# Tuning a nanobody against a Kribbella VOC family protein

The starting design was a nanobody (VHH) that sat against its target, a VOC family protein from Kribbella, using all three CDR loops and a little framework. Every structure and binding outcome here came from prediction, and none was measured.

Target: MEDPSKTTPRAASEDLGMGRIVHVEIVAEDHDRAAKFYREVFAWEVTPAPVPDGYLLAATGPGEGIDGAIMSSRYQSQPTIAWIEVDDLQATLEGARAAGGTPIGEIQDLPGVGRLSYLRDTEGVLVGLRQA

Starting nanobody: QVQLQESGGGLVQAGGSLRLSCAGSGRIDSDFIMAWFRQAPGKEREFVSSIHWENGRTVYRDSVKGRFTIARDNAANAVYLQMNSLKPEDTAVYYCAAFLGAFGFHYWGQGTQVTVSS

Co-folded model of the target and the binder:
């Protein structure tokens, strides 16, 4: 009826870039024991992050693929947490809410890392988001 | 934003008990881990115990297992630490904390002093 041309609100979704998984956290009750396992089986290079205590950076190999971390369960109980890098964190969180997800907490800026947030997807899965 | 305030610290003789409380204000999402840490003078802050806000799964530092019990009361927006059989080495400032993960989203209380005399 009215003018279909006026303002099609696709701009918000079209402004969102691709979201790629760029980091994976493996949560372990004994993160040092877990690190030994991944070093032995997959030849990962696992080293302590400068901060925080109980966070081990995992270089999973050269070439295509992604790196990750082994993290103490003192920080989270979900066994695996994927981190997705996005172009516009605020817009992504708004889109997630509209799609039935739940943004969790507020956006935080971490020096040297970027802007971070969490969301819970429609299946109750905790997901990390980063905007560099 | 989660804000946390501890209470219940004090002076107690070895073998005694104390119950620490942590009152939360603001919404504590179901995915948070609530935790107790402690710091003795001149030492690094160390983990004591944690509880998952929704499912109640607990973790304890080995040296407090069997003596300390963490609990949460979701309706009261609160976390507790029952400390029994206290030892002088338990003397520290005890902090309540809330975490979503290892980076950021760490909310800390201001601490409450626990002093265990021999």

Numbering runs sequentially along each chain. In the binder's CDR1, D29 and D31 formed salt bridges with target R120, while H52 in CDR2 met target S77. CDR3 spread over a largely hydrophobic target surface that included P52, Y55, Y75, I104 and Y118. Each mutant was built on the best design so far, called the parent sequence.

## Mutant 1: F103V

Against the target, the F103V variant was predicted to perform worse than the parent sequence. The CDR3 phenylalanine had rested on target P52 and Y55. Valine reached only Y55, and binder A102 also lost P52, suggesting that the smaller side chain covered this patch poorly.

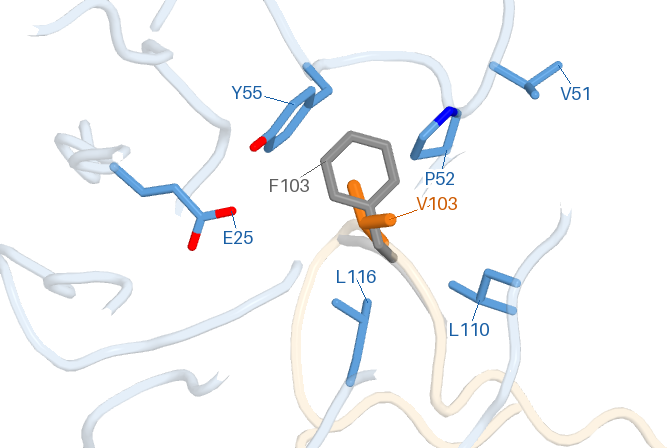
F103V, with the old side chain gray, the new one orange, and target residues including P52 and Y55 blue. In every panel, a dashed line is a polar contact in that particular model; some don't hold up in repeat predictions, and the text doesn't count them.

## Mutant 2: L100I+G104L

Introduced into CDR3, L100I+G104L was a predicted setback for binding. Binder L104 gained packing against target Q108, L116 and Y118, but binder positions 31 and 100 lost their backbone hydrogen bonds to target Q76. This mutant alone could not show which swap was responsible.

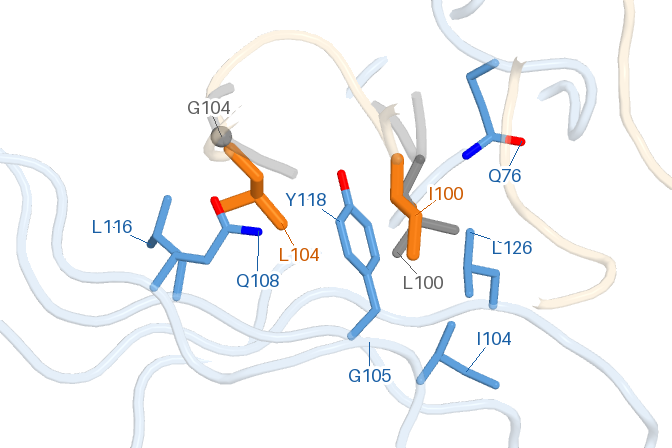
L100I+G104L with target Q76, I104, Q108, L116 and Y118.

## Mutant 3: N55D

With N55D, computed binding weakened relative to the parent sequence. The CDR2 asparagine had only grazed target S77, and aspartate held no steady contact. So small a difference did not clearly explain the loss.

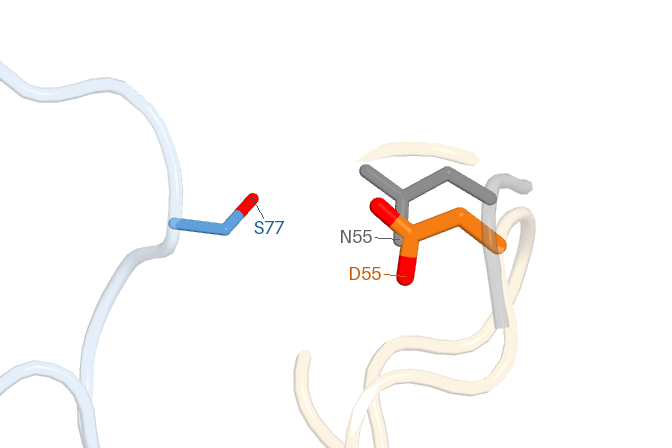
N55D beside target S77.

## Mutant 4: L100I

The L100I variant was predicted to outperform the parent sequence and replaced it. Isoleucine kept leucine's contacts with target Q76, I104 and Y118 and added L126, so its branching may have fitted these strand residues better. Binder S50 and H52 gained hydrogen bonds to the target's R74 backbone and Q76, respectively, although binder F105 lost some packing. In hindsight, G104L was the likely problem in mutant 2.

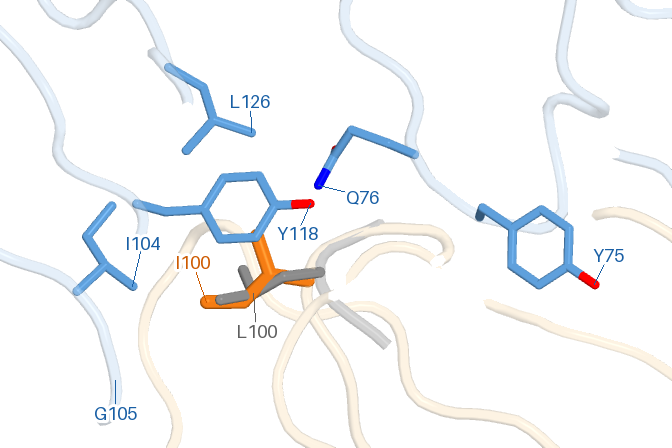
L100I with target Q76, I104, Y118 and L126.

## Mutant 5: N55F+G101F

Together, N55F+G101F dealt predicted binding a large setback. No reliable pose emerged, so the new contacts were unknown. Binder N55 had by now been hydrogen bonding to target S77, which a phenyl ring cannot do, and binder G101 had lain near target Y75 and Y118, where a ring might not fit. Either swap could have hurt.

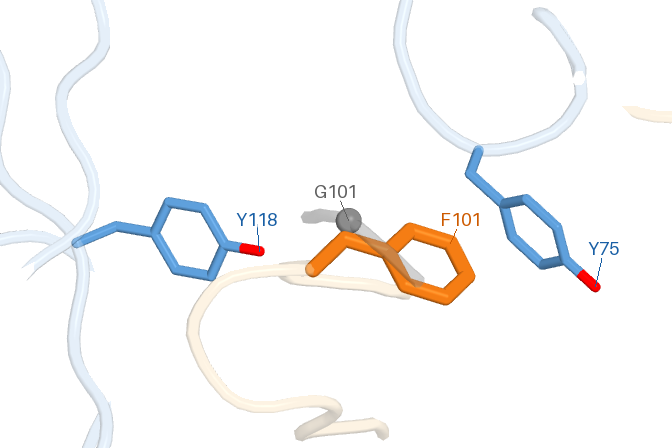
G101F laid onto the earlier design's pose, with target Y75 and Y118.

## Mutant 6: D29N

For D29N, the computed binding call was far weaker than for the parent sequence. The neutral amide lost the salt bridge to target R120 and only brushed target I104, while binder D31 and H52 lost hydrogen bonds to target Q76. Since the shape hardly changed, the missing charge was the likely cause.

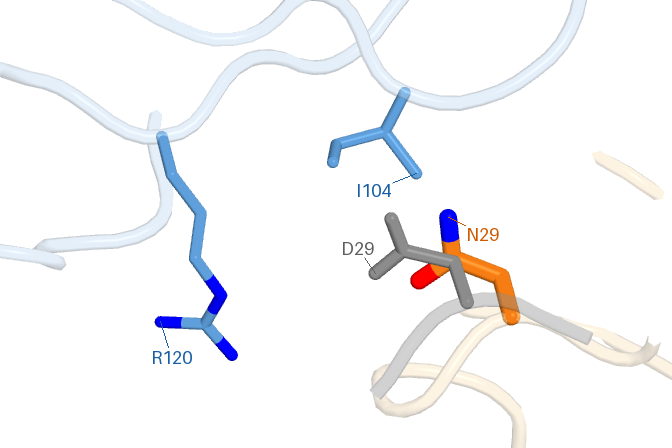
D29N with target I104 and R120.

## Mutant 7: V59N+I100Q

The V59N+I100Q variant fared far worse than the parent sequence in the prediction, and could not be placed with confidence. Binder V59 had leaned on target S73 and R74, and I100 on target I104, Y118 and L126. Polar amides plausibly made poor substitutes for that packing, though their separate effects were unknown.

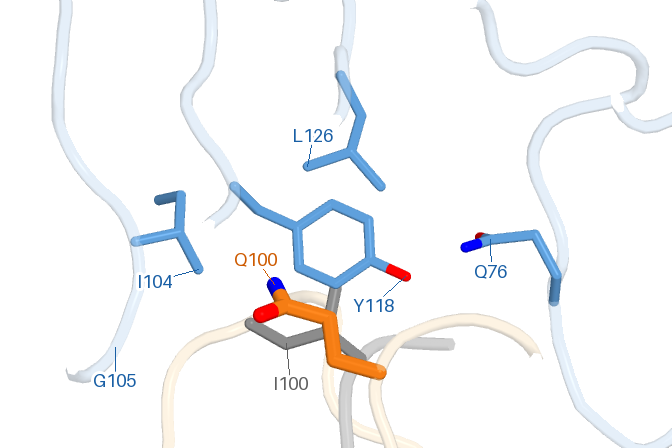
I100Q with target Q76, I104, Y118 and L126.

## Mutant 8: D31N

Introduced into CDR1, D31N was a predicted improvement for binding and was carried forward. The salt bridge to target R120 became a hydrogen bond, while contacts with target Q76, I104 and L126 remained. With binder D29 already pairing with the arginine, a neutral residue may have been easier to bury beside those hydrophobic side chains.

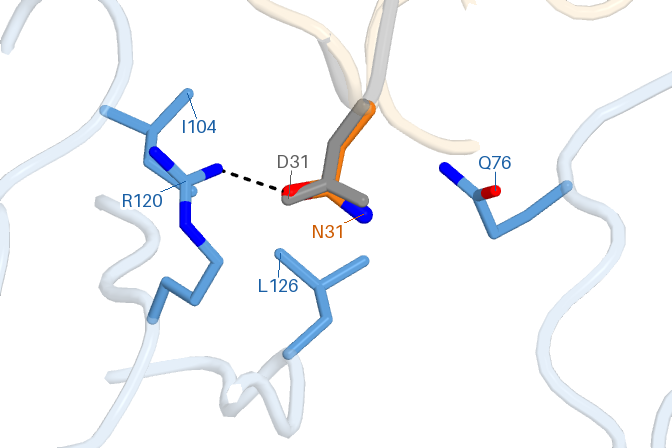
D31N with target Q76, I104, R120 and L126.

## Mutant 9: N55D

On the updated parent sequence, N55D again weakened computed binding. This time asparagine had a hydrogen bond to target S77 to lose, and aspartate made only glancing contact. The amide's ability to donate a hydrogen bond may have mattered, or the charge may have been unwelcome.

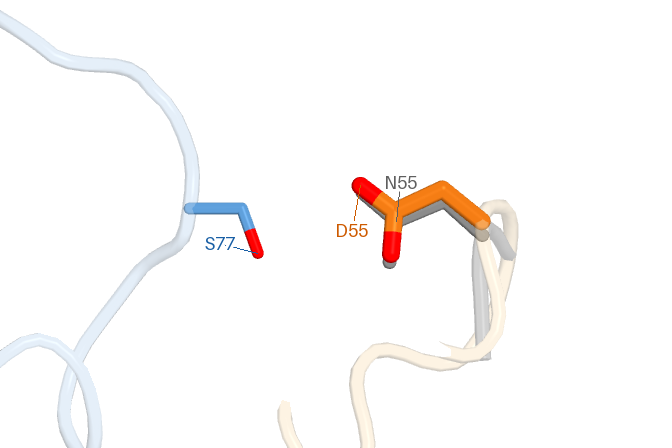
N55D near target S77.

## Mutant 10: F103V

Against the target, F103V was now predicted to perform on par with the parent sequence, and it was not kept. Valine retained target Y55 but gave up P52, L110 and L116. New contacts from binder A102 to target M71 and binder Y107 to target E106 may have compensated. Evidently the cost of this swap depended on its background.

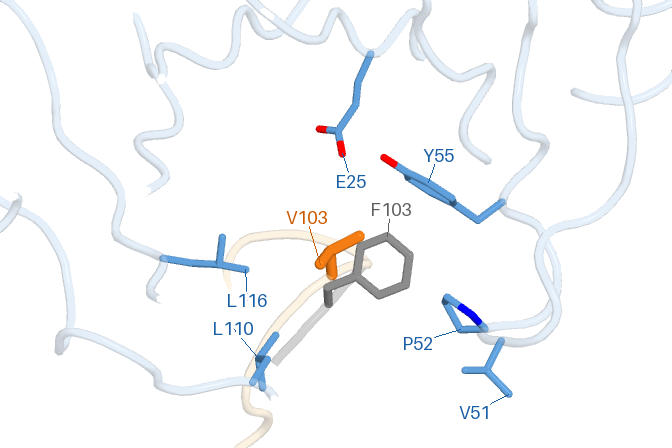
F103V with target P52, Y55, L110 and L116.

## Mutant 11: I33V+N55D

In this binder, I33V+N55D was a setback for modelled binding. The shorter V33 drew back from target Y75 and Q76, and D55 lost the hydrogen bond to target S77. Binder I100 also switched its backbone hydrogen bond from target Q76 to Y118, and binder G101 bonded to the backbone of target Y75. Given its showing alone, N55D was the likelier culprit.

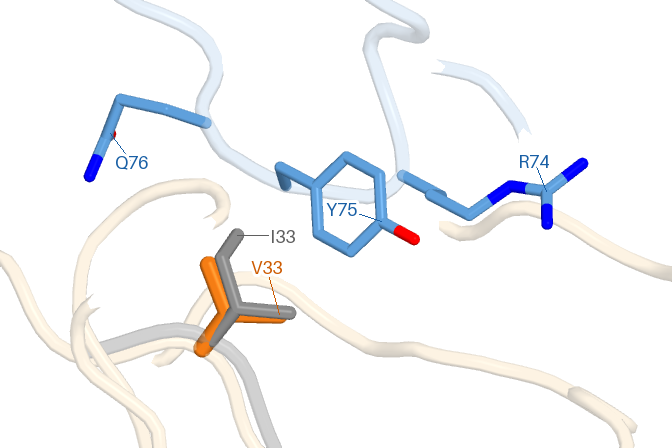
I33V with target R74, Y75 and Q76.

## Mutant 12: H52F+A102L

With H52F+A102L, predicted binding fell far below that of the parent sequence. Binder F52 lay against target Q76 and S77 but could not reproduce histidine's hydrogen bonds. Binder L102 added target M71 to alanine's contacts, yet D29 lost its salt bridge to target R120 and N31 its bond to target Q76. Extra hydrophobic contact apparently could not repay the polar losses, though neither swap was tested alone.

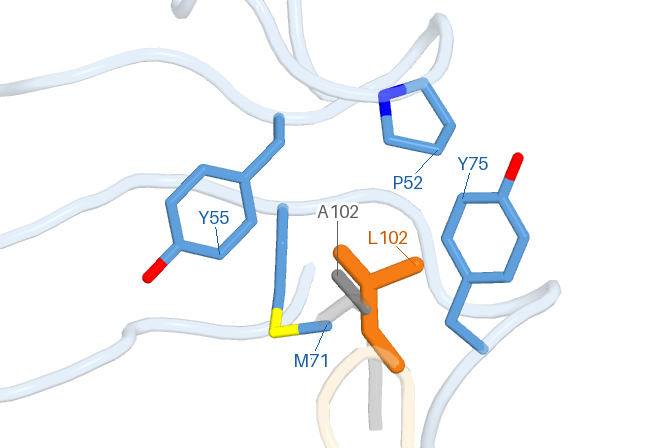
A102L with target P52, Y55, M71 and Y75.

## Mutant 13: I33V

The I33V variant was predicted to roughly match the parent sequence, which stayed in place. Valine only skimmed target R74, Y75 and Q76, so isoleucine's closer packing seemed dispensable. That supported blaming N55D in mutant 11.

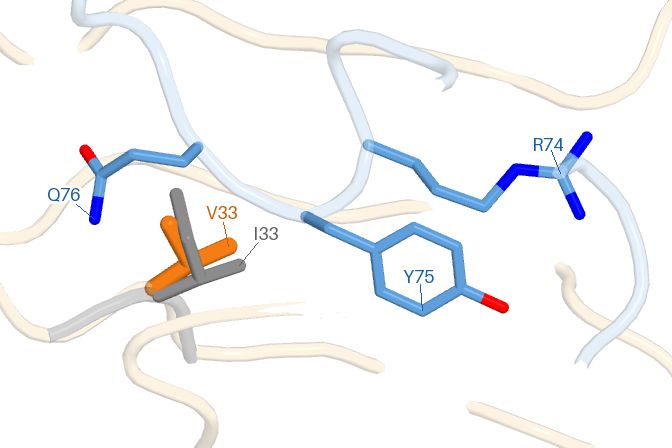
I33V beside target R74, Y75 and Q76.

## Mutant 14: R57M

Introduced into CDR2, R57M was about neutral for predicted binding and was not retained. Arginine had hardly reached target S77, whereas methionine settled against S73 and S77. Nonpolar contact with small polar serines probably offered little.

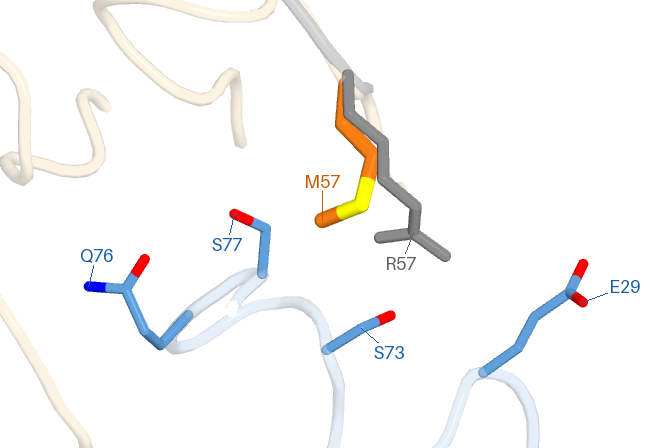
R57M with target E29, S73, Q76 and S77.

## Mutant 15: I33V+H106Y

For I33V+H106Y, the computed binding call improved, and both swaps entered the parent sequence. The CDR3 histidine had made no stable contact, but tyrosine lay across target G105, E106 and Q108. V33 again made only light contact and had been neutral alone, so the larger ring probably supplied the gain. The backbone bonds from binder I100 to target Y118 and binder G101 to target Y75 also reappeared, although they had not rescued mutant 11.

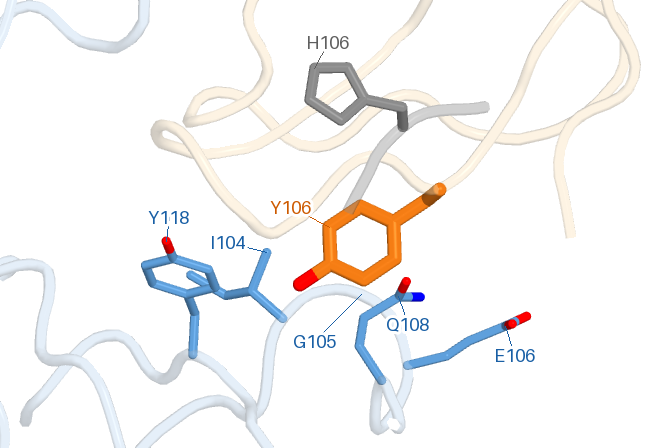
H106Y with target G105, E106 and Q108.

## Mutant 16: R57K+V59Q

Against the target, R57K+V59Q was predicted to perform far worse than the parent sequence. In that parent, binder R57 hydrogen bonded to target S73. Lysine kept the charge but made no lasting contact, while Q59 bonded to S73 instead and stayed against target R74. CDR3 also lost its backbone bonds to target Y118 and Y75, with binder I100 returning to target Q76. These shifts did not fully explain so large a drop or single out either swap.

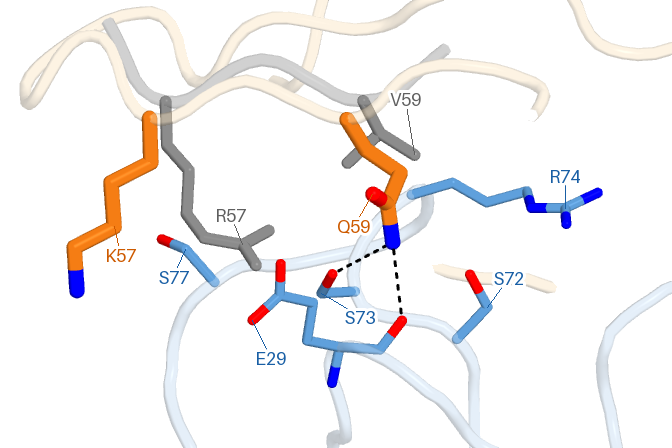
R57K+V59Q with target S73, R74 and S77.

## Mutant 17: D29L

D29L was a large setback for predicted binding. The nanobody adopted a different pose, with leucine against target Q108 rather than I104 and R120. Both a polar and a hydrophobic replacement had now fared badly, pointing to the salt bridge as an anchor.

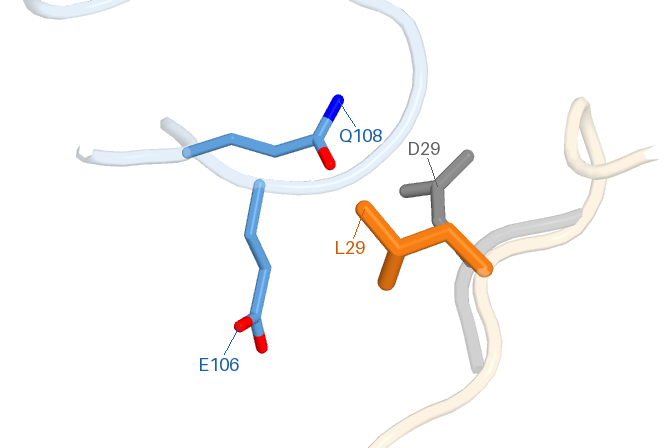
D29L with target E106 and Q108, the old binder laid onto the new pose.

## The resulting design and what the target wants

The best design was mutant 15, carrying D31N+I33V+L100I+H106Y, and it was predicted to bind far better than the start.

Final nanobody: QVQLQESGGGLVQAGGSLRLSCAGSGRIDSNFVMAWFRQAPGKEREFVSSIHWENGRTVYRDSVKGRFTIARDNAANAVYLQMNSLKPEDTAVYYCAAFIGAFGFYYWGQGTQVTVSS

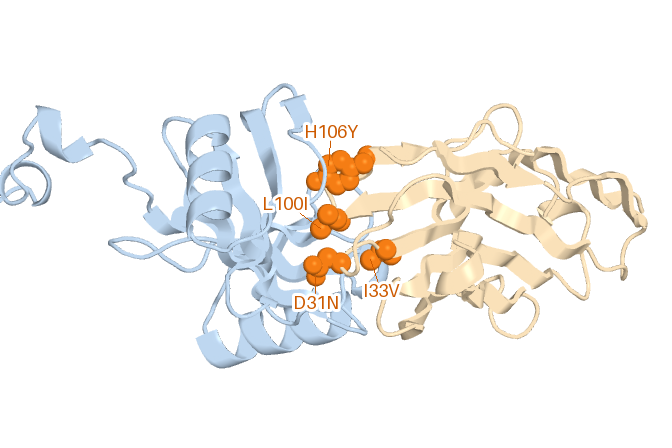
The whole final complex, with the target pale blue, the binder pale orange and side chains that differ from the start as orange spheres.

The predictions favored a negative charge at binder position 29 to meet target R120, with a neutral amide nearby at 31. In CDR3, they favored isoleucine at 100 against target I104, Y118 and L126, and probably tyrosine at 106 over target G105, E106 and Q108. Phenylalanine was the safer choice at binder 103, while 33 accepted either isoleucine or valine.

Along the target's polar stretch from S73 to S77, the favored binder offered hydrogen bonds from H52 and N55 and packing from V59. Binder R57 also bonded there in the end, although methionine was tolerated earlier.

The predictions argued against neutralizing binder position 29 or placing aspartate at 55. Less certainly, because the evidence came from paired swaps, they disfavored bulk at binder 101, 102 and 104, phenylalanine at 52 or 55, and polar amides at 59 or 100.